# Side-chain preferences of a minibinder for a bacterial amidohydrolase-related protein

A single tryptophan, set in a loop just ahead of a helix rich in small nonpolar residues, marks the site considered here. The target is a bacterial amidohydrolase-related domain-containing protein, and its partner is a helical minibinder of 94 residues. However plausible they seem, the structures and binding effects described below are computed, not measured.

Target sequence: MKPLNKIITIEEHFILKSISQKVAAFNVKENGGTAPNDLVQKELMKIGPASEDMEDVGERRIKFMDESGIDMQVLSYGAGSPQNITDETLAIELCREANDELANLIKLHPTRFAGFATLPAATPSAAGEELNRTVKELGFKGAMLSGTFNGRFFDEPEFLPIFSKAQELNVPVYMHPGFISKNIAAHYYQSNSWPAVAGAMFASAGYGWHLDSGIAIVRLIASGIFDKLPDLKLISGHWGELVPFFLNRLDDQLSKTLKLDRKISDYYKSNIYITPSGLFSEAQLKYVIEELGADKIIYSGDYPYLIDKNTRQFLETAPISQEAKEKIGYQNAEKLLGL

Starting binder sequence: GLTPRQMAFLIVMYIGMFMDESEKMDLMEFVKFLLKGAEKGDKEALEALRKLQAAKNQEEFDKVVDEYVEKHIGDDDDLTEEDQALLERLRRRR

Here is the predicted structure of the unmutated complex.
Amino acid sequence: MKPLNKIITIEEHFILKSISQKVAAFNVKENGGTAPNDLVQKELMKIGPASEDMEDVGERRIKFMDESGIDMQVLSYGAGSPQNITDETLAIELCREANDELANLIKLHPTRFAGFATLPAATPSAAGEELNRTVKELGFKGAMLSGTFNGRFFDEPEFLPIFSKAQELNVPVYMHPGFISKNIAAHYYQSNSWPAVAGAMFASAGYGWHLDSGIAIVRLIASGIFDKLPDLKLISGHWGELVPFFLNRLDDQLSKTLKLDRKISDYYKSNIYITPSGLFSEAQLKYVIEELGADKIIYSGDYPYLIDKNTRQFLETAPISQEAKEKIGYQNAEKLLGL
Amino acid sequence: GLTPRQMAFLIVMYIGMFMDESEKMDLMEFVKFLLKGAEKGDKEALEALRKLQAAKNQEEFDKVVDEYVEKHIGDDDDLTEEDQALLERLRRRR
């Protein structure tokens, strides 16, 4: 067993307290003094893990990285992101401010951090321009899009400018989970057979938003976006958000009803990269390598929602070839992100 | 078993995902109020968290909130002005 030269991880979250507070204030005002689902995440942070883990893009985070064997985190905005602000001017302003501040924090430790842009989903054209600015001027490596915008999945034609710009810039878009719609959460995940709070977890981190995120990927493929944008790359967390297990069935049943140039699995294998998001399971790792190959896996820990000091050790001791370990640990990230 | 913080976390998530928009902030503040009490050893606050965590639907959830509010409203010795105002708003939500 040989030690890895480096570990680069690409789903690692931060927040900016001032930005998250402005997002929260807007959302309360917009909803008549009520707390929409994105404010739920902010309130969860007040009673969850220490906010210092989320907020620190410096010594505290680097200490965890050193203890875990992580050489570089590619950072993305976590809870309280301005992505879904519906006021277009405010969304542009807060996303730009968030990206500028992250860029400043990265400059303090440029060998330890890189960034994914936060984008204003309310204005897809302006989101494309912000992606262009962050990549060309701030050195960002792509963007993260979480959940839906105002109940709409990102395959809707209005969002094409974001993906078109990502392809033009040769950067990926990380498609991350978000809260699912209330109607689906109630219909699928609530029951008199279990406590209502268990249903809330079932609808979210326990299953539901991962299924929804996988649905978002399948929707993007089904929309024909990869026929329009054949070089676009997306990233899917949590070992593919359930999709890899179902690829043969999607080909056999769904592909035949769509007017696409290729099978769904062909797009998935060509255009989608997968990351563990801290789900350090040898069985899942081996399955994804068998289904998709090691070239499609990029490492990640989901810090600080998950805090696992064995991040390097899991990959170094995995029962896979040294070549696969190096691809997953750093080479795929270097190639995809230009690192 | 779940710690008081873990129970509060799950309860706040449920409130945010499923409760009426007009009630969410007051209910979240109520859960934080109960958590503060439970962490200081208030057995009634801890039991309220357990009952909220065990409620199977909104009717049972609301019953736990309403019973706690009715029992403790006006208990000036142990309530801050902000906490009393919160309990009054929760009583009126019905």

Each mutant is built on, and compared with, the best design so far, called the incumbent. All edits are to the binder.

## 1. Y14D

In the binder's first helix, Y14 rests against target A196 and V197. Provided Y14D is present, the binder's hold on the target is predicted to loosen greatly. No reliable bound arrangement emerges. The likely reason is that aspartate removes a broad ring and puts a charge against nonpolar side chains, which cannot compensate it for lost water. The starting design remains the incumbent.

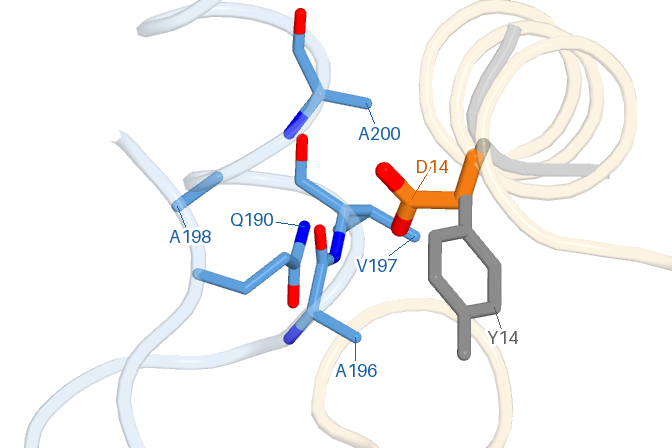
Y14D laid onto the earlier design's pose, with the old side chain in gray, the new one in orange, and target Q190, A196, V197, A198 and A200 in blue. Dashes in these pictures mark polar contacts in a single prediction; the text counts only contacts that most of the models share.

## 2. A55Y

Binder A55 lies in a loop and shares a backbone-to-backbone hydrogen bond with target A196. The A55Y mutant is expected to lose much of its affinity and is set aside. It cannot be placed on the target with confidence. A bond between backbones requires a close approach, which a bulky ring may obstruct, either directly or by reshaping the loop.

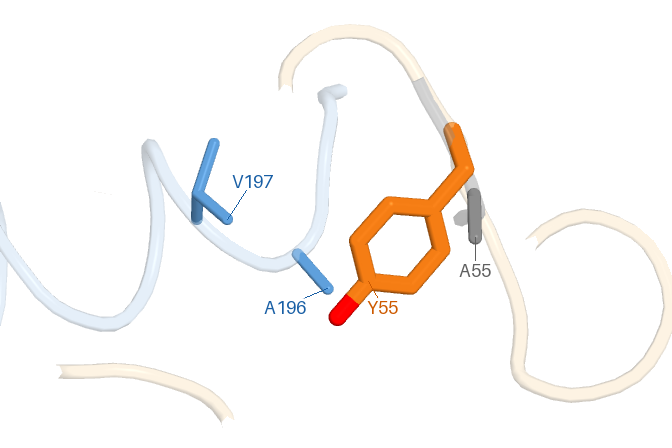
A55Y beside target A196 and V197.

## 3. Y14G and L52V

Y14G removes the ring that covers target A196 and V197, while L52V shortens a third-helix residue that only grazes target V197. For this pair, the prediction is sharply reduced binding, and neither edit is kept. The complex has no dependable geometry. Glycine offers no side chain for packing and tends to destabilize helices, making it the likelier cause, although a contribution from L52V cannot be excluded.

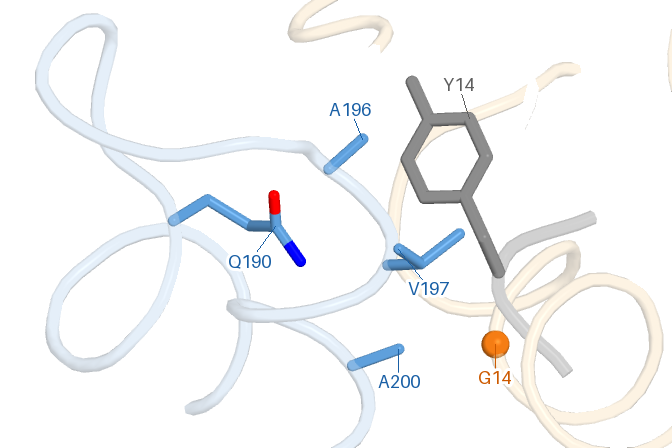
Y14G with target Q190, A196, V197 and A200.

## 4. F9Y and M25P

These edits replace F9, which lies in the first helix against target L44 and I47, and M25, which lies in the second against target T34 and A35. Introduced into the incumbent, they produce essentially no net change in predicted binding, so the incumbent stays.

Binder Y9 retains target L44, and P25 merely brushes target L39. Elsewhere, binder E21 meets target N31, and binder K56 hydrogen-bonds to the backbone of target N192. These additions may offset the lost packing and the strain that proline usually brings to a helix.

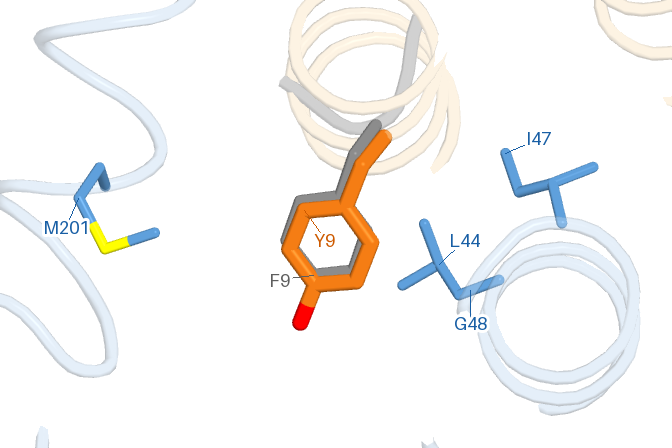
F9Y among target L44, I47, G48 and M201.

## 5. Y14F and E21D

Y14F takes the hydroxyl off the ring facing target A196 and V197, and E21D shortens a second-helix residue with no persistent target contact. Together they leave modelled affinity about where it is, and are not carried forward.

Binder F14 keeps the tyrosine's partners, D21 reaches target T34, and binder F9 adds target G48. Set against the aspartate and glycine mutants, this suggests that the ring at position 14 matters more than its hydroxyl, though Y14F is not tested alone.

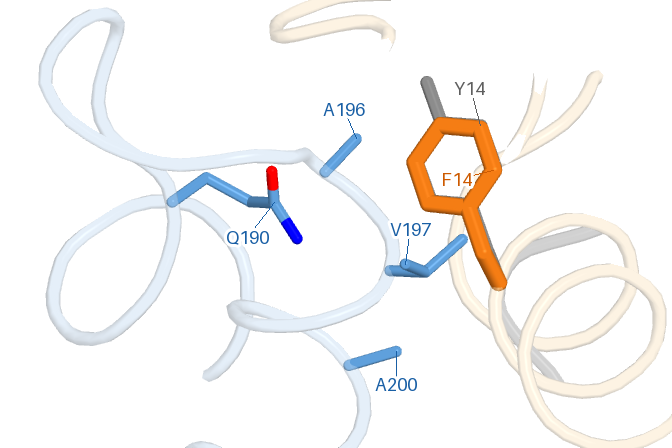
Y14F near target Q190, A196, V197 and A200.

## 6. F18L

Binder F18, in the first helix, contacts target A185, A186, Q190 and A200. Introducing F18L raises the binder's predicted affinity, and this mutant becomes the incumbent.

The leucine gives up target A200 but keeps the other partners. Meanwhile, binder M17 gains contact with target S204, and binder M19 forms a backbone hydrogen bond to target K182. A smaller side chain that is still nonpolar plausibly lets this end of the helix settle more closely onto the target.

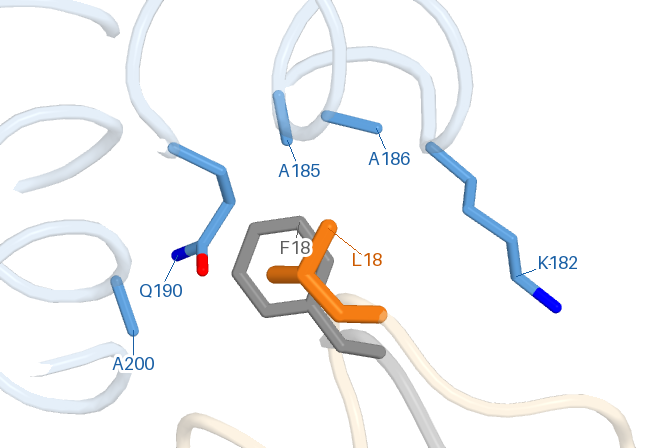
F18L with target K182, A185, A186, Q190 and A200.

## 7. A55L

A55L places a branched side chain on the loop residue whose backbone pairs with that of target A196. With this edit present, the modelled hold on the target loosens, so alanine is retained.

The backbone bond survives. Binder R5 and K56 gain hydrogen bonds to the target backbone at I47 and N192, respectively, and binder E21 touches target T34, but the bond from binder M19 to target K182 disappears. Leucine may shift the binder's seating unfavorably. Together with A55Y, the result suggests a penalty that grows with side-chain size.

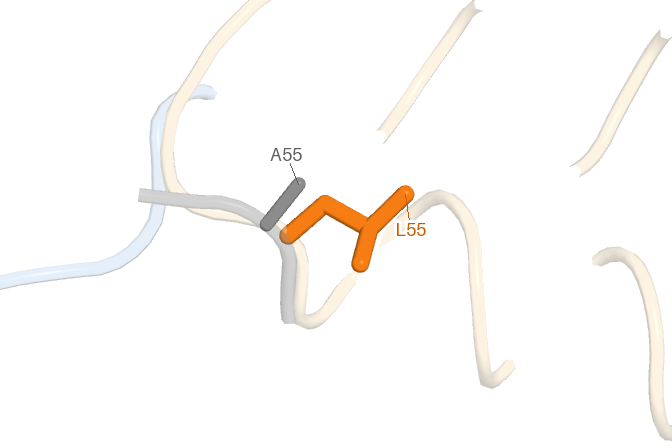
A55L, with no target residue close enough to be drawn.

## 8. F9Y

Here F9Y is made alone, adding a hydroxyl to the ring that lies against target L44 and I47. The mutant is expected to keep roughly the affinity of the incumbent, which it does not replace. The tyrosine sits against target I47 and G48, and binder R5 hydrogen-bonds to the backbone of target K46. The ring seems to exchange one patch of surface for a comparable one.

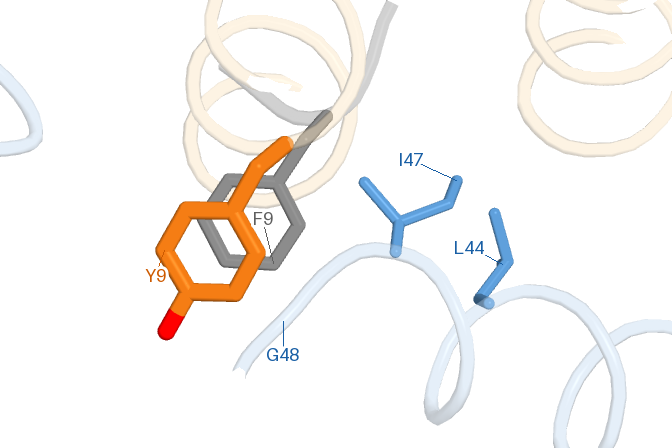
F9Y next to target L44, I47 and G48.

## 9. R5K and Q53N

R5K alters a first-helix residue in glancing contact with target K46 and I47, and Q53N a third-helix residue that skims target P195 and V197. The computed verdict is enhanced binding, and both edits pass into the new incumbent.

Binder K5 only brushes target I47, and N53 remains at the fringe of target P195 and V197. These contacts do not explain the gain, and neither edit can be credited separately.

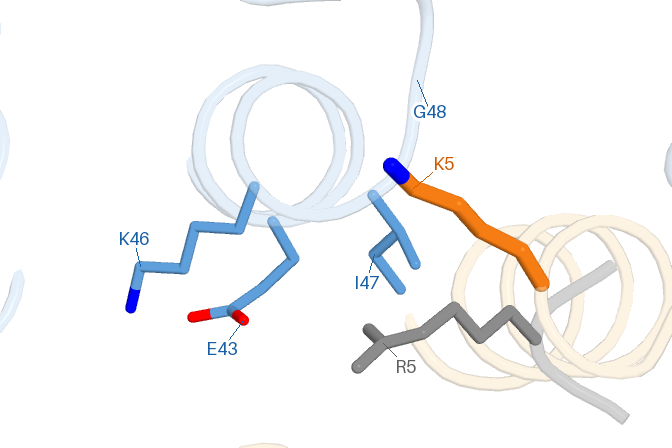
R5K near target E43, K46, I47 and G48.

## 10. Y14R

Y14R exchanges the ring resting on target A196 and V197 for a long, positively charged side chain. Introduced into the incumbent, it produces a large loss in predicted binding and is not adopted. No trustworthy placement of the binder is found. Since both charges fare badly here, the probable cause is the loss of a ring suited to this nonpolar patch, whatever the sign of the charge replacing it.

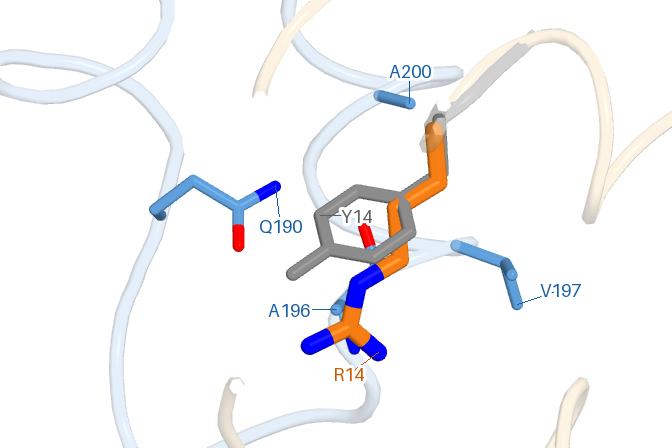
Y14R laid onto the earlier design's pose, with target Q190, A196, V197 and A200.

## 11. K32V

Binder K32, in the second helix, holds its positive charge close to that of target K46. K32V improves modelled affinity and joins F18L, R5K and Q53N in the incumbent.

The valine nestles against target E43 and L44. In addition, binder K5 hydrogen-bonds to the backbone of target K46, binder F9 reaches target P49, and binder M28 meets target L44. The edit probably both relieves repulsion and supplies compact nonpolar packing, although the two effects cannot be separated here.

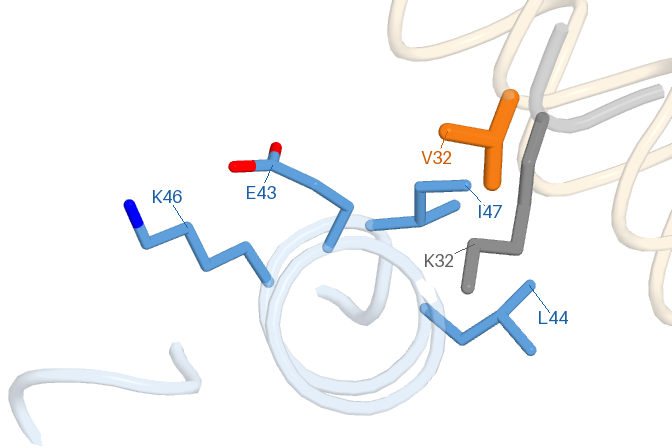
K32V with target E43, L44, K46 and I47.

## 12. F9Y

In the present incumbent, binder F9 lies across target I47, G48 and P49. Introducing F9Y into this setting keeps predicted affinity about level, and phenylalanine stays. The tyrosine touches the same residues. As in the earlier backgrounds, the hydroxyl appears to be accommodated without adding anything useful.

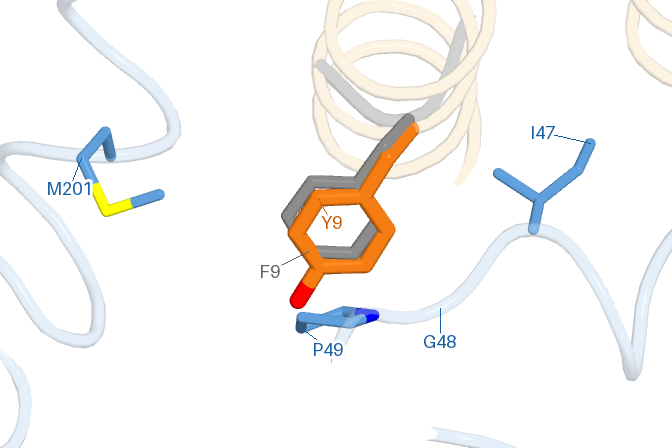
F9Y alongside target I47, G48, P49 and M201.

## 13. E21N

Binder E21 now leans on target N31, and E21N replaces it with a shorter, neutral amide. With this edit present, the binder's hold is expected to stay much the same, and the incumbent stands.

The asparagine keeps the contact and adds a hydrogen bond to target N31, while binder A8 loses target I47 and binder K36 loses target E43. The new bond may be offset by these losses, or may simply replace one made with water.

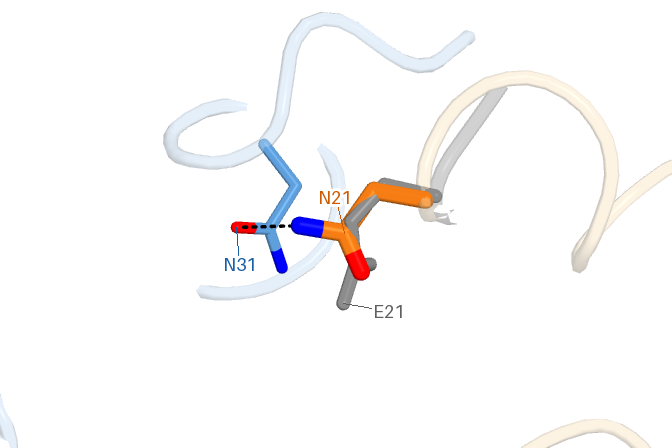
E21N and target N31.

## 14. K56V

K56V changes a binder loop residue that lies against target N192. The mutant is predicted to roughly match the incumbent's affinity and is not carried forward. Valine touches both N192 and W194 of the target, but binder A8 loses contact with target I47. Reaching the tryptophan in this way apparently brings no net benefit.

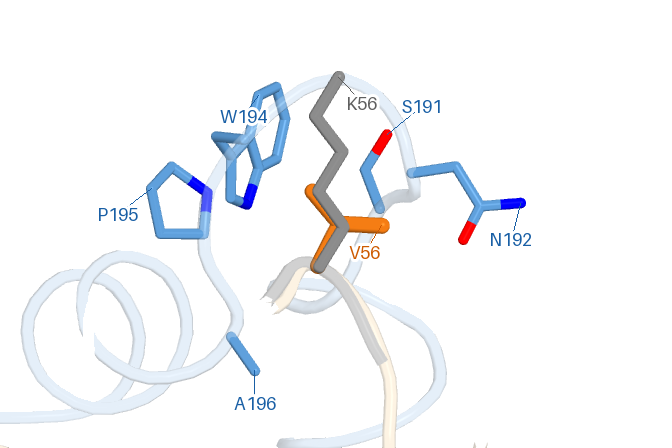
K56V with target S191, N192, W194, P195 and A196.

## The resulting design and the target's preferences

The best design overall is mutant 11, which carries R5K, F18L, K32V and Q53N. It is predicted to bind far better than the starting design, and its interface is modelled with confidence.

Final binder sequence: GLTPKQMAFLIVMYIGMLMDESEKMDLMEFVVFLLKGAEKGDKEALEALRKLNAAKNQEEFDKVVDEYVEKHIGDDDDLTEEDQALLERLRRRR

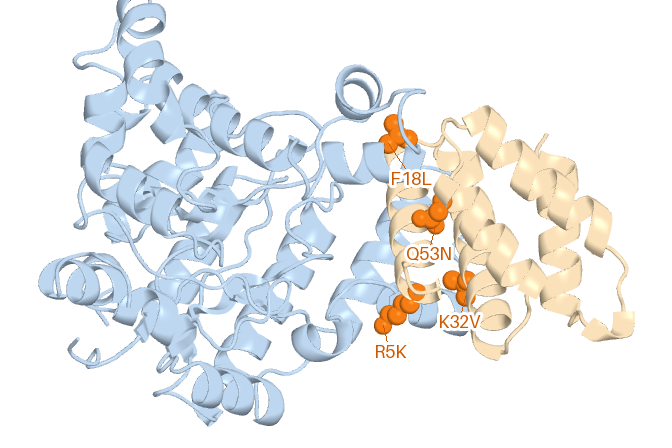
The whole final complex, with the target in pale blue, the binder in pale orange, and side chains that differ from the start as orange spheres.

The predictions favor a largely nonpolar face on the binder's first helix. Position 14 calls for an aromatic ring over target A196 and V197, and position 18 does better with leucine than phenylalanine against target A185, A186 and Q190. Position 9 accepts phenylalanine or tyrosine along target I47 to P49. Binder L10, M13 and M17 complete this face, and binder D20 forms a salt bridge with target K182, though none of these is varied.

Beyond that helix, the predictions favor a compact, uncharged residue such as valine at binder position 32, and a small one at position 55, where the backbone bonds to target A196. Binder K5 and N53 are supported only as a pair, while the substitutions tried at positions 21 and 56 make little difference. The features to avoid are a charge or a missing ring at position 14, bulk at position 55, and a positive charge at position 32 facing target K46.